The target is a LAGLIDADG endonuclease from Fusarium, and the sequence used here may be a single domain of it. The site is a stretch of beta strands and neighbouring loops, which the binder, a 91-residue minibinder, meets mainly with its second and third helices.

Target sequence: MTDFWQARVYDQRNLKGSHEDVHGYKCGNVGSSKFKVNSIHLRSKTFCYLYQKKDCKGSRIYVSRDVNDLHLDTVNSVLCVNNPN

Starting binder sequence: LKKLLKELMNQFDEVDEKARKEAIKDVRKDLGDKADKLVEDYFKRHRKFFKKMFRNYAKEALEEGMSKDEIKKNAKDAFAIMAYDDIVYGQ

A model of the two together, with the target as the first chain:
Amino acid sequence: MTDFWQARVYDQRNLKGSHEDVHGYKCGNVGSSKFKVNSIHLRSKTFCYLYQKKDCKGSRIYVSRDVNDLHLDTVNSVLCVNNPN
Amino acid sequence: LKKLLKELMNQFDEVDEKARKEAIKDVRKDLGDKADKLVEDYFKRHRKFFKKMFRNYAKEALEEGMSKDEIKKNAKDAFAIMAYDDIVYGQ
């Protein structure tokens, strides 16, 4: 298993608390009843889609930089890829 | 690593084709007969963008020790997801 993460989701604002790694180009299910995604840190040259449902389904938002307060009811999956710009 | 990257880049069209076919299958479920043209046009418009993404990903992934097969599969899956979302939900 490689340690090649592309983003980290955090359960508190401002990139604080516990985190879960999101590996590049793989749809990653995140969160649980005890882990609500509230902020996200991206590696350089990364963008991500944050999905309401698991398995990268449903409504999504686009992020291309760190977000200290996502203001989302639910994030259950994330897809992150290289930003070509 | 340069040789492996060149081999992967020669396979980009295969990855692009597989992603496109998968996206057509997925988009048909939502948009029916219109899916094929919409997906074909989408991949044409995004060919340069996906190729650059693939090169950047392959370079880093090879350095991390990922196999060529895993890199191709992951890229195919990501491109198909992005296409489906952009066509069906990104309007």

The target's strands present Phe47, Tyr49, Tyr51, Arg60, Leu79 and Val81, and its loops add Phe4, Tyr25, Lys26 and Pro84. All structures and effects on binding here are computed rather than measured, and reflect how a structure prediction model judges the interface.

## Mutant 1: Ile81Asp

Ile81Asp, in the binder's third helix, is predicted to bind worse than the starting design, which is the first incumbent. The isoleucine rests against target Leu79, whereas the mutant cannot be placed on the target with confidence. A charged carboxylate is probably a poor partner for that hydrocarbon side chain.

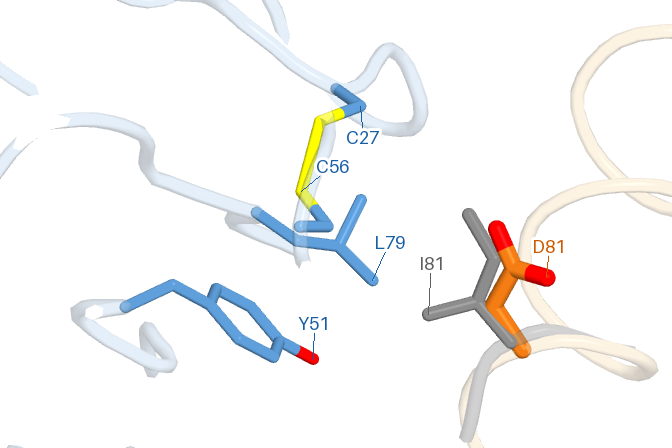
Ile81Asp laid onto the incumbent's pose, with the old side chain gray, the new one orange, and target Cys27, Tyr51, Cys56 and Leu79 blue. In every panel, a dashed line is a polar contact in that particular model; the text follows the consensus of the predictions, so the two can differ.

## Mutant 2: Met53His

Met53His, in helix 2, comes out behind in the prediction. The methionine lies against target Tyr25, Val81 and Pro84, and its backbone hydrogen bonds to Tyr25. With histidine, no reliable binding mode emerges, which suggests that a rigid, polar ring cannot replace the flexible, nonpolar chain.

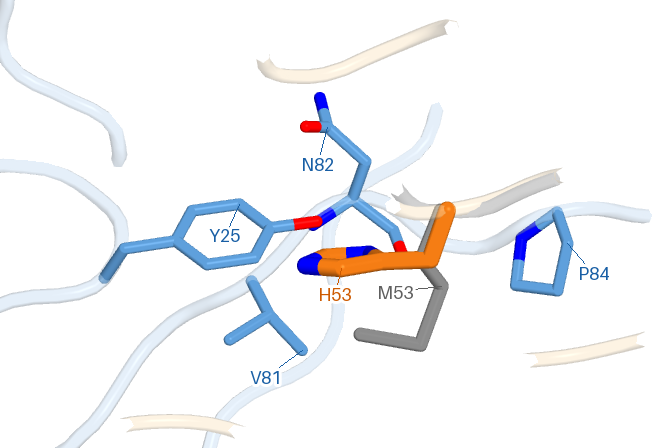
Met53His overlaid on the incumbent's pose, among target Tyr25, Val81, Asn82 and Pro84.

## Mutant 3: Asn56Ser and Met66His

Together, Asn56Ser and Met66His leave predicted binding about the same. On helix 2, Asn56 only grazes target Asn82 and Pro84, while serine hydrogen bonds to Asn82. Loop position 66 has no lasting target contact with either side chain. Binder Tyr57 loses its contact with target Phe4, perhaps offsetting the new bond. Neither change is kept.

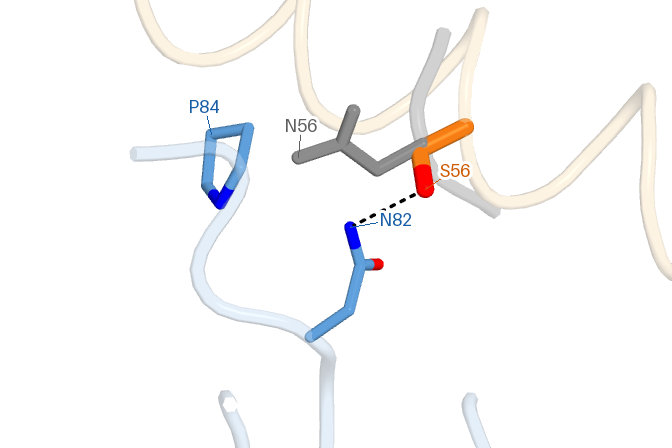
Asn56Ser beside target Asn82 and Pro84.

## Mutant 4: Met82Phe

The prediction puts Met82Phe behind the incumbent. From helix 3, the methionine reaches Phe47 and Val81 on the target's strands, but the mutant's placement is uncertain. Both side chains are hydrophobic, so the likely problem is the ring's bulk and stiffness.

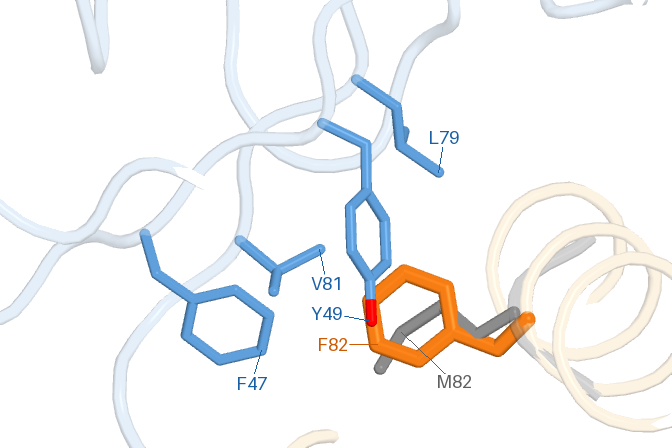
Met82Phe with target Phe47, Tyr49, Leu79 and Val81.

## Mutant 5: Met53Glu

With Met53Glu, the design is predicted to bind worse. No dependable pose replaces the one in which methionine meets target Tyr25, Val81 and Pro84. Glutamate has similar reach and flexibility, but burying its charge among these largely nonpolar groups would presumably be costly.

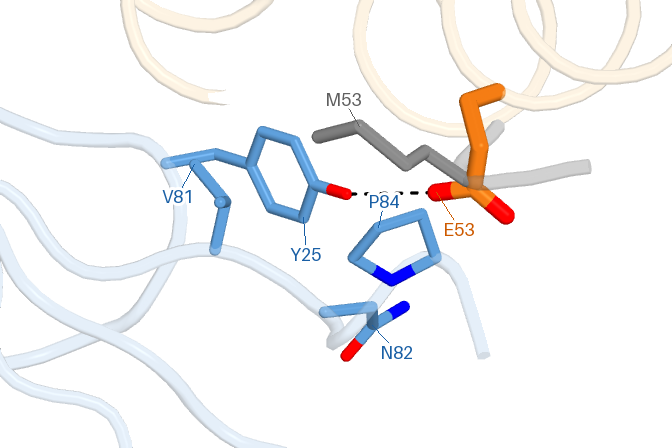
Met53Glu with target Tyr25, Val81, Asn82 and Pro84.

## Mutant 6: Ala78Asp

Ala78Asp falls behind in the prediction. The small alanine on helix 3 sits against the ring of target Tyr25, and the aspartate version finds no convincing position on the target. Added size, added charge or both may be unwelcome at such close quarters.

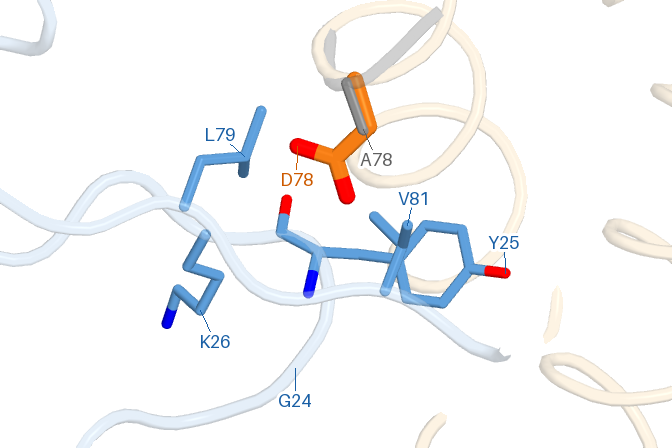
Ala78Asp laid onto the incumbent's pose, near target Gly24, Tyr25, Lys26, Leu79 and Val81.

## Mutant 7: Lys52Arg and Asp85Ala

Lys52Arg with Asp85Ala comes out roughly level in the prediction. On helix 2, arginine keeps the lysine's contact with target Pro84 but not its hydrogen bond to that residue's backbone. On helix 3, alanine gives up the aspartate's hydrogen bond to target Tyr51 and salt bridge with Arg60, though it still touches Arg60 and bonds to it through the binder backbone.

Elsewhere, binder Asn56 gains a hydrogen bond to the Pro84 backbone, and binder Glu60 a salt bridge with target Arg43. Gains and losses may cancel, and the starting design remains the incumbent.

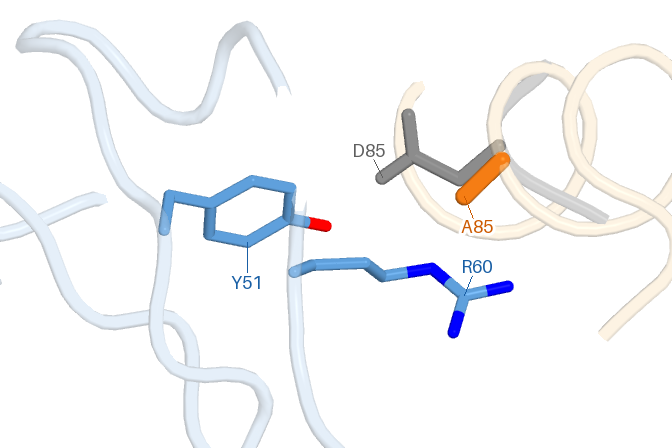
Asp85Ala facing target Tyr51 and Arg60.

## Mutant 8: Lys52Met and Asp85Gly

The mutant carrying Lys52Met and Asp85Gly is predicted to bind better. Methionine stays against target Pro84 without the lysine's hydrogen bond. Glycine drops the aspartate's links to target Tyr51 and only brushes Arg60. Meanwhile, binder Met82 picks up target Tyr49, and binder Glu70 forms a salt bridge with target Lys26.

Removing the side chain at 85 may let helix 3 settle differently, although this mutant alone cannot separate the two changes. Both pass into the new incumbent.

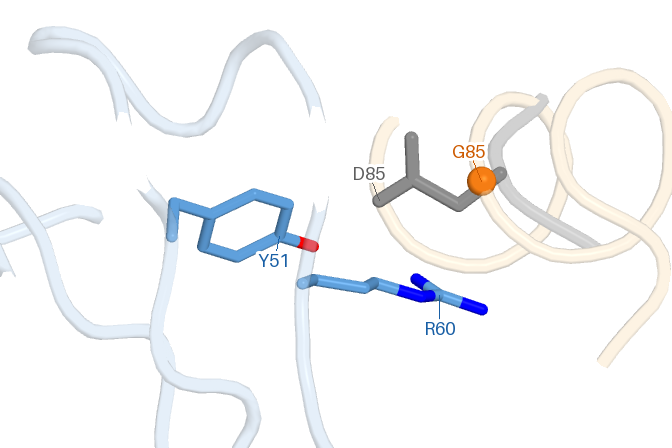
Asp85Gly facing target Tyr51 and Arg60.

## Mutant 9: Glu64Val

Glu64Val comes out far ahead in the prediction and is carried forward. Both side chains, on helix 2, touch target Phe4, and the backbone of binder Met53 now adds a hydrogen bond to target Asn82. A plausible reading is that nonpolar valine suits the phenyl ring better than a carboxylate does: the partner is the same, but the chemistry is better matched.

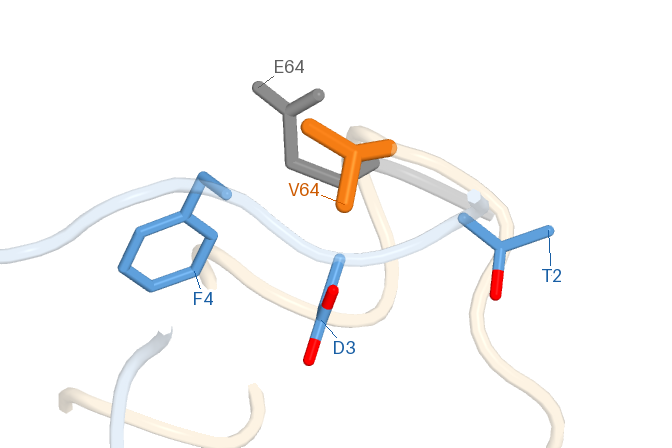
Glu64Val next to target Thr2, Asp3 and Phe4.

## Mutant 10: Met53Phe and Asp86Glu

Combining Met53Phe with Asp86Glu gives a design predicted to bind far worse. In the incumbent, Met53 nestles among target Tyr25, Val81 and Pro84, and Asp86 on helix 3 forms a salt bridge with target Arg60. The mutant has no trustworthy pose. The ring may crowd the methionine's space, or the longer acid may misplace its charge, and either could be responsible.

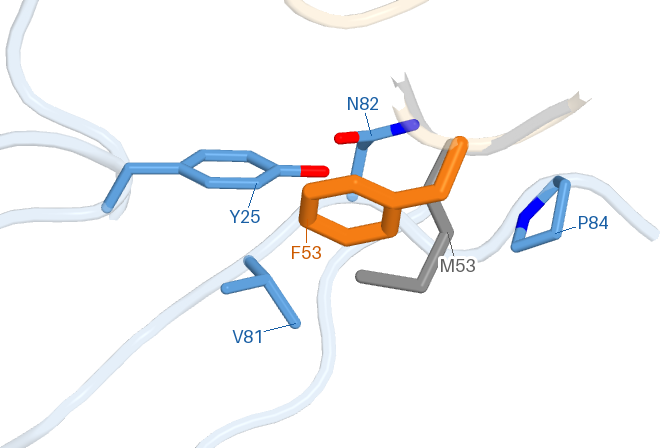
Met53Phe superimposed on the incumbent's pose, with target Tyr25, Val81, Asn82 and Pro84.

## Mutant 11: Tyr89His

Tyr89His trails the incumbent in the prediction. The tyrosine on helix 3 lies across target Gly58 and Ser59, whereas histidine hardly reaches Gly58. Binder Asn56 gains contact with target Asn82, but binder Met53, Glu60 and Ile81 lose their respective links to target Asn82, Arg43 and Cys56. The smaller ring seems to surrender packing without supplying a bond in its place.

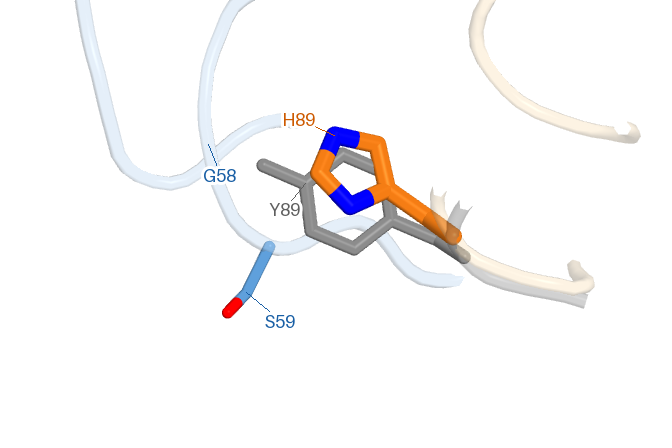
Tyr89His beside target Gly58 and Ser59.

## Mutant 12: Glu60Asp and Ala75Phe

Glu60Asp plus Ala75Phe lands far behind in the prediction. On helix 2, the shorter acid still touches target Phe4 but lacks the salt bridge with Arg43. On helix 3, phenylalanine presses on target Tyr25, which alanine only skims.

Binder Ala61 gains contact with target Phe4, but binder Phe49 leaves target Phe47, and the Met53 backbone loses its hydrogen bonds to target Tyr25 and Asn82. The new ring may wedge the surfaces apart, though its effect cannot be separated from that of the shortened acid.

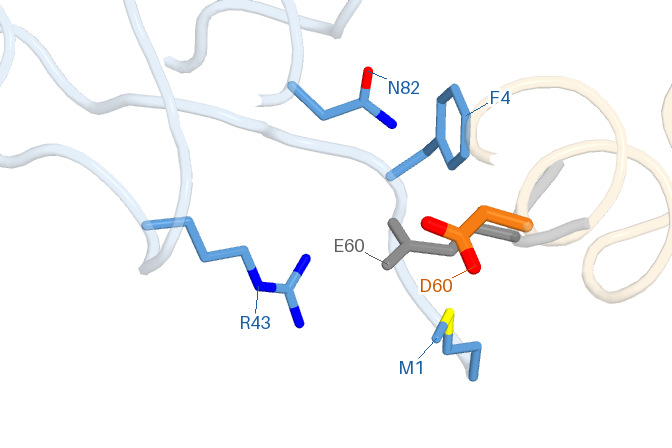
Glu60Asp with target Met1, Phe4, Arg43 and Asn82.

## Mutant 13: Ala61Arg and Asp86Asn

Far worse binding is predicted for Ala61Arg with Asp86Asn. In the incumbent, Ala61 on helix 2 just reaches target Phe4, and Asp86 pairs with target Arg60. The mutant cannot be positioned reliably. Arginine might crowd Phe4, and neutral asparagine cannot form the salt bridge, so both changes are suspects.

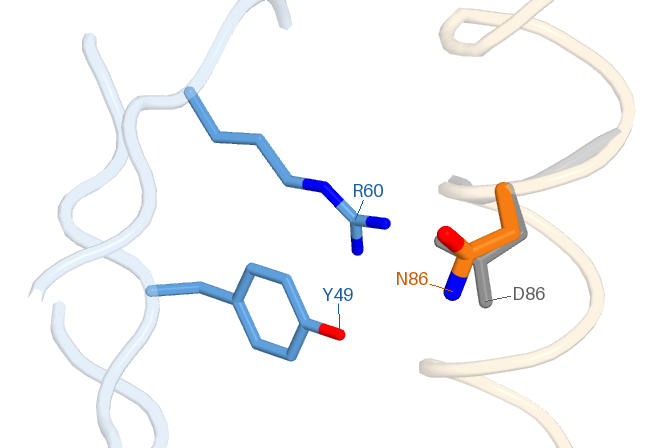
Asp86Asn laid onto the incumbent's pose, near target Tyr49 and Arg60.

## Mutant 14: Met52Lys

Met52Lys, which restores the starting residue, makes little difference to predicted binding. Either side chain leans on target Pro84. Binder Ala78 and Ile81 lose contact with target Leu79 and Cys56 respectively, and the backbone of binder Gln91 loses a hydrogen bond to target Arg60, at no evident cost.

This points to Asp85Gly as the likelier source of the gain in mutant 8, although the background now includes Val64. The incumbent keeps Met52.

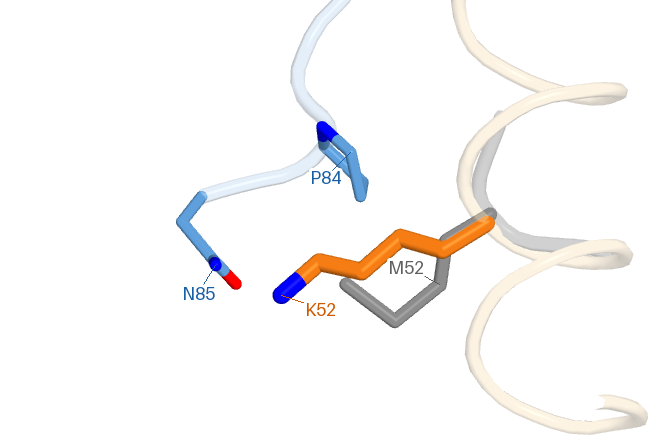
Met52Lys beside target Pro84 and Asn85.

## Mutant 15: Met53Asn and Tyr57Leu

With Met53Asn and Tyr57Leu, the design is predicted to bind far worse. The original residues sit a turn apart on helix 2 and share target Tyr25, with Met53 also covering Val81 and Pro84, and Tyr57 reaching Phe4. No credible pose is found for the mutant. Shrinking both side chains and making one polar probably strips away much of this packing, though their separate effects are unknown.

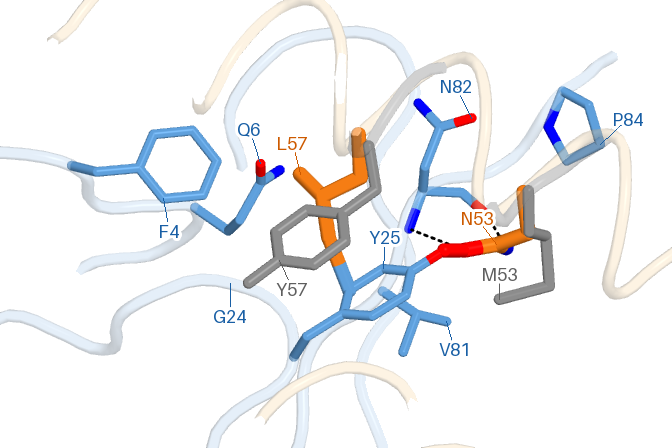
Met53Asn and Tyr57Leu amid target residues including Phe4, Tyr25, Val81 and Pro84.

## Mutant 16: Glu70Ala and Tyr89Asn

Glu70Ala and Tyr89Asn, both in helix 3, come out ahead in the prediction and are kept. Alanine gives up the salt bridge with target Lys26 and has no regular target contact. Asparagine trades the tyrosine's packing on target Gly58 and Ser59 for a hydrogen bond to the Gly58 backbone. That bond could explain why this mutant fares better than Tyr89His, but Glu70Ala may also contribute.

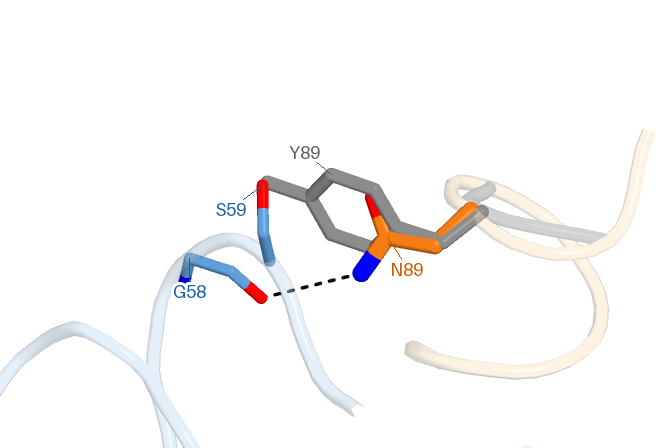
Tyr89Asn beside target Gly58 and Ser59.

## What the target wants

Mutant 16 is the best design overall and is predicted to bind far better than the start. It carries Lys52Met, Glu64Val, Glu70Ala, Asp85Gly and Tyr89Asn.

Final binder sequence: LKKLLKELMNQFDEVDEKARKEAIKDVRKDLGDKADKLVEDYFKRHRKFFKMMFRNYAKEALEVGMSKDAIKKNAKDAFAIMAYGDIVNGQ

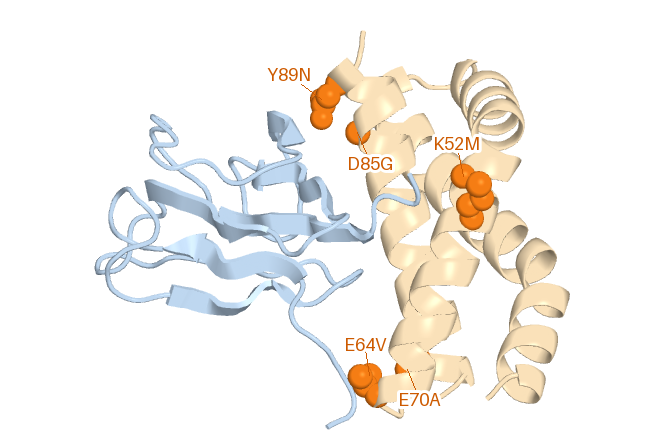
The whole final complex, with the target pale blue, the binder pale orange and the side chains that differ from the start as orange spheres.

The predictions favor a closely fitted, nonpolar core. On binder helix 2, Phe49, Met53 and Tyr57 cover target Phe47, Pro84, Val81, Tyr25 and Phe4. On helix 3, Ala78, Phe79, Ile81 and Met82 meet target Tyr25 and the strand surface around Leu79 and Val81. Flexible methionine is preferred to the replacements tried at 53 and 82, as are small alanine at 78 and hydrophobic isoleucine at 81. Valine in place of glutamate at 64 gives the clearest single gain, although its contact with target Phe4 is not among those of the final model.

Around this core, the favored design has Glu60 and Asp86 paired with target Arg43 and Arg60, glycine at 85, and Asn89 bonded to the target backbone at Gly58. Support for these choices comes from paired changes and is less certain. Position 52 accepts methionine or lysine.

The predictions argue against acids at binder positions 53, 78 and 81, rings in place of the core methionines, and histidine at 89. More tentatively, they disfavor bulky side chains at 61 and 75 and alterations to the acids at 60 and 86.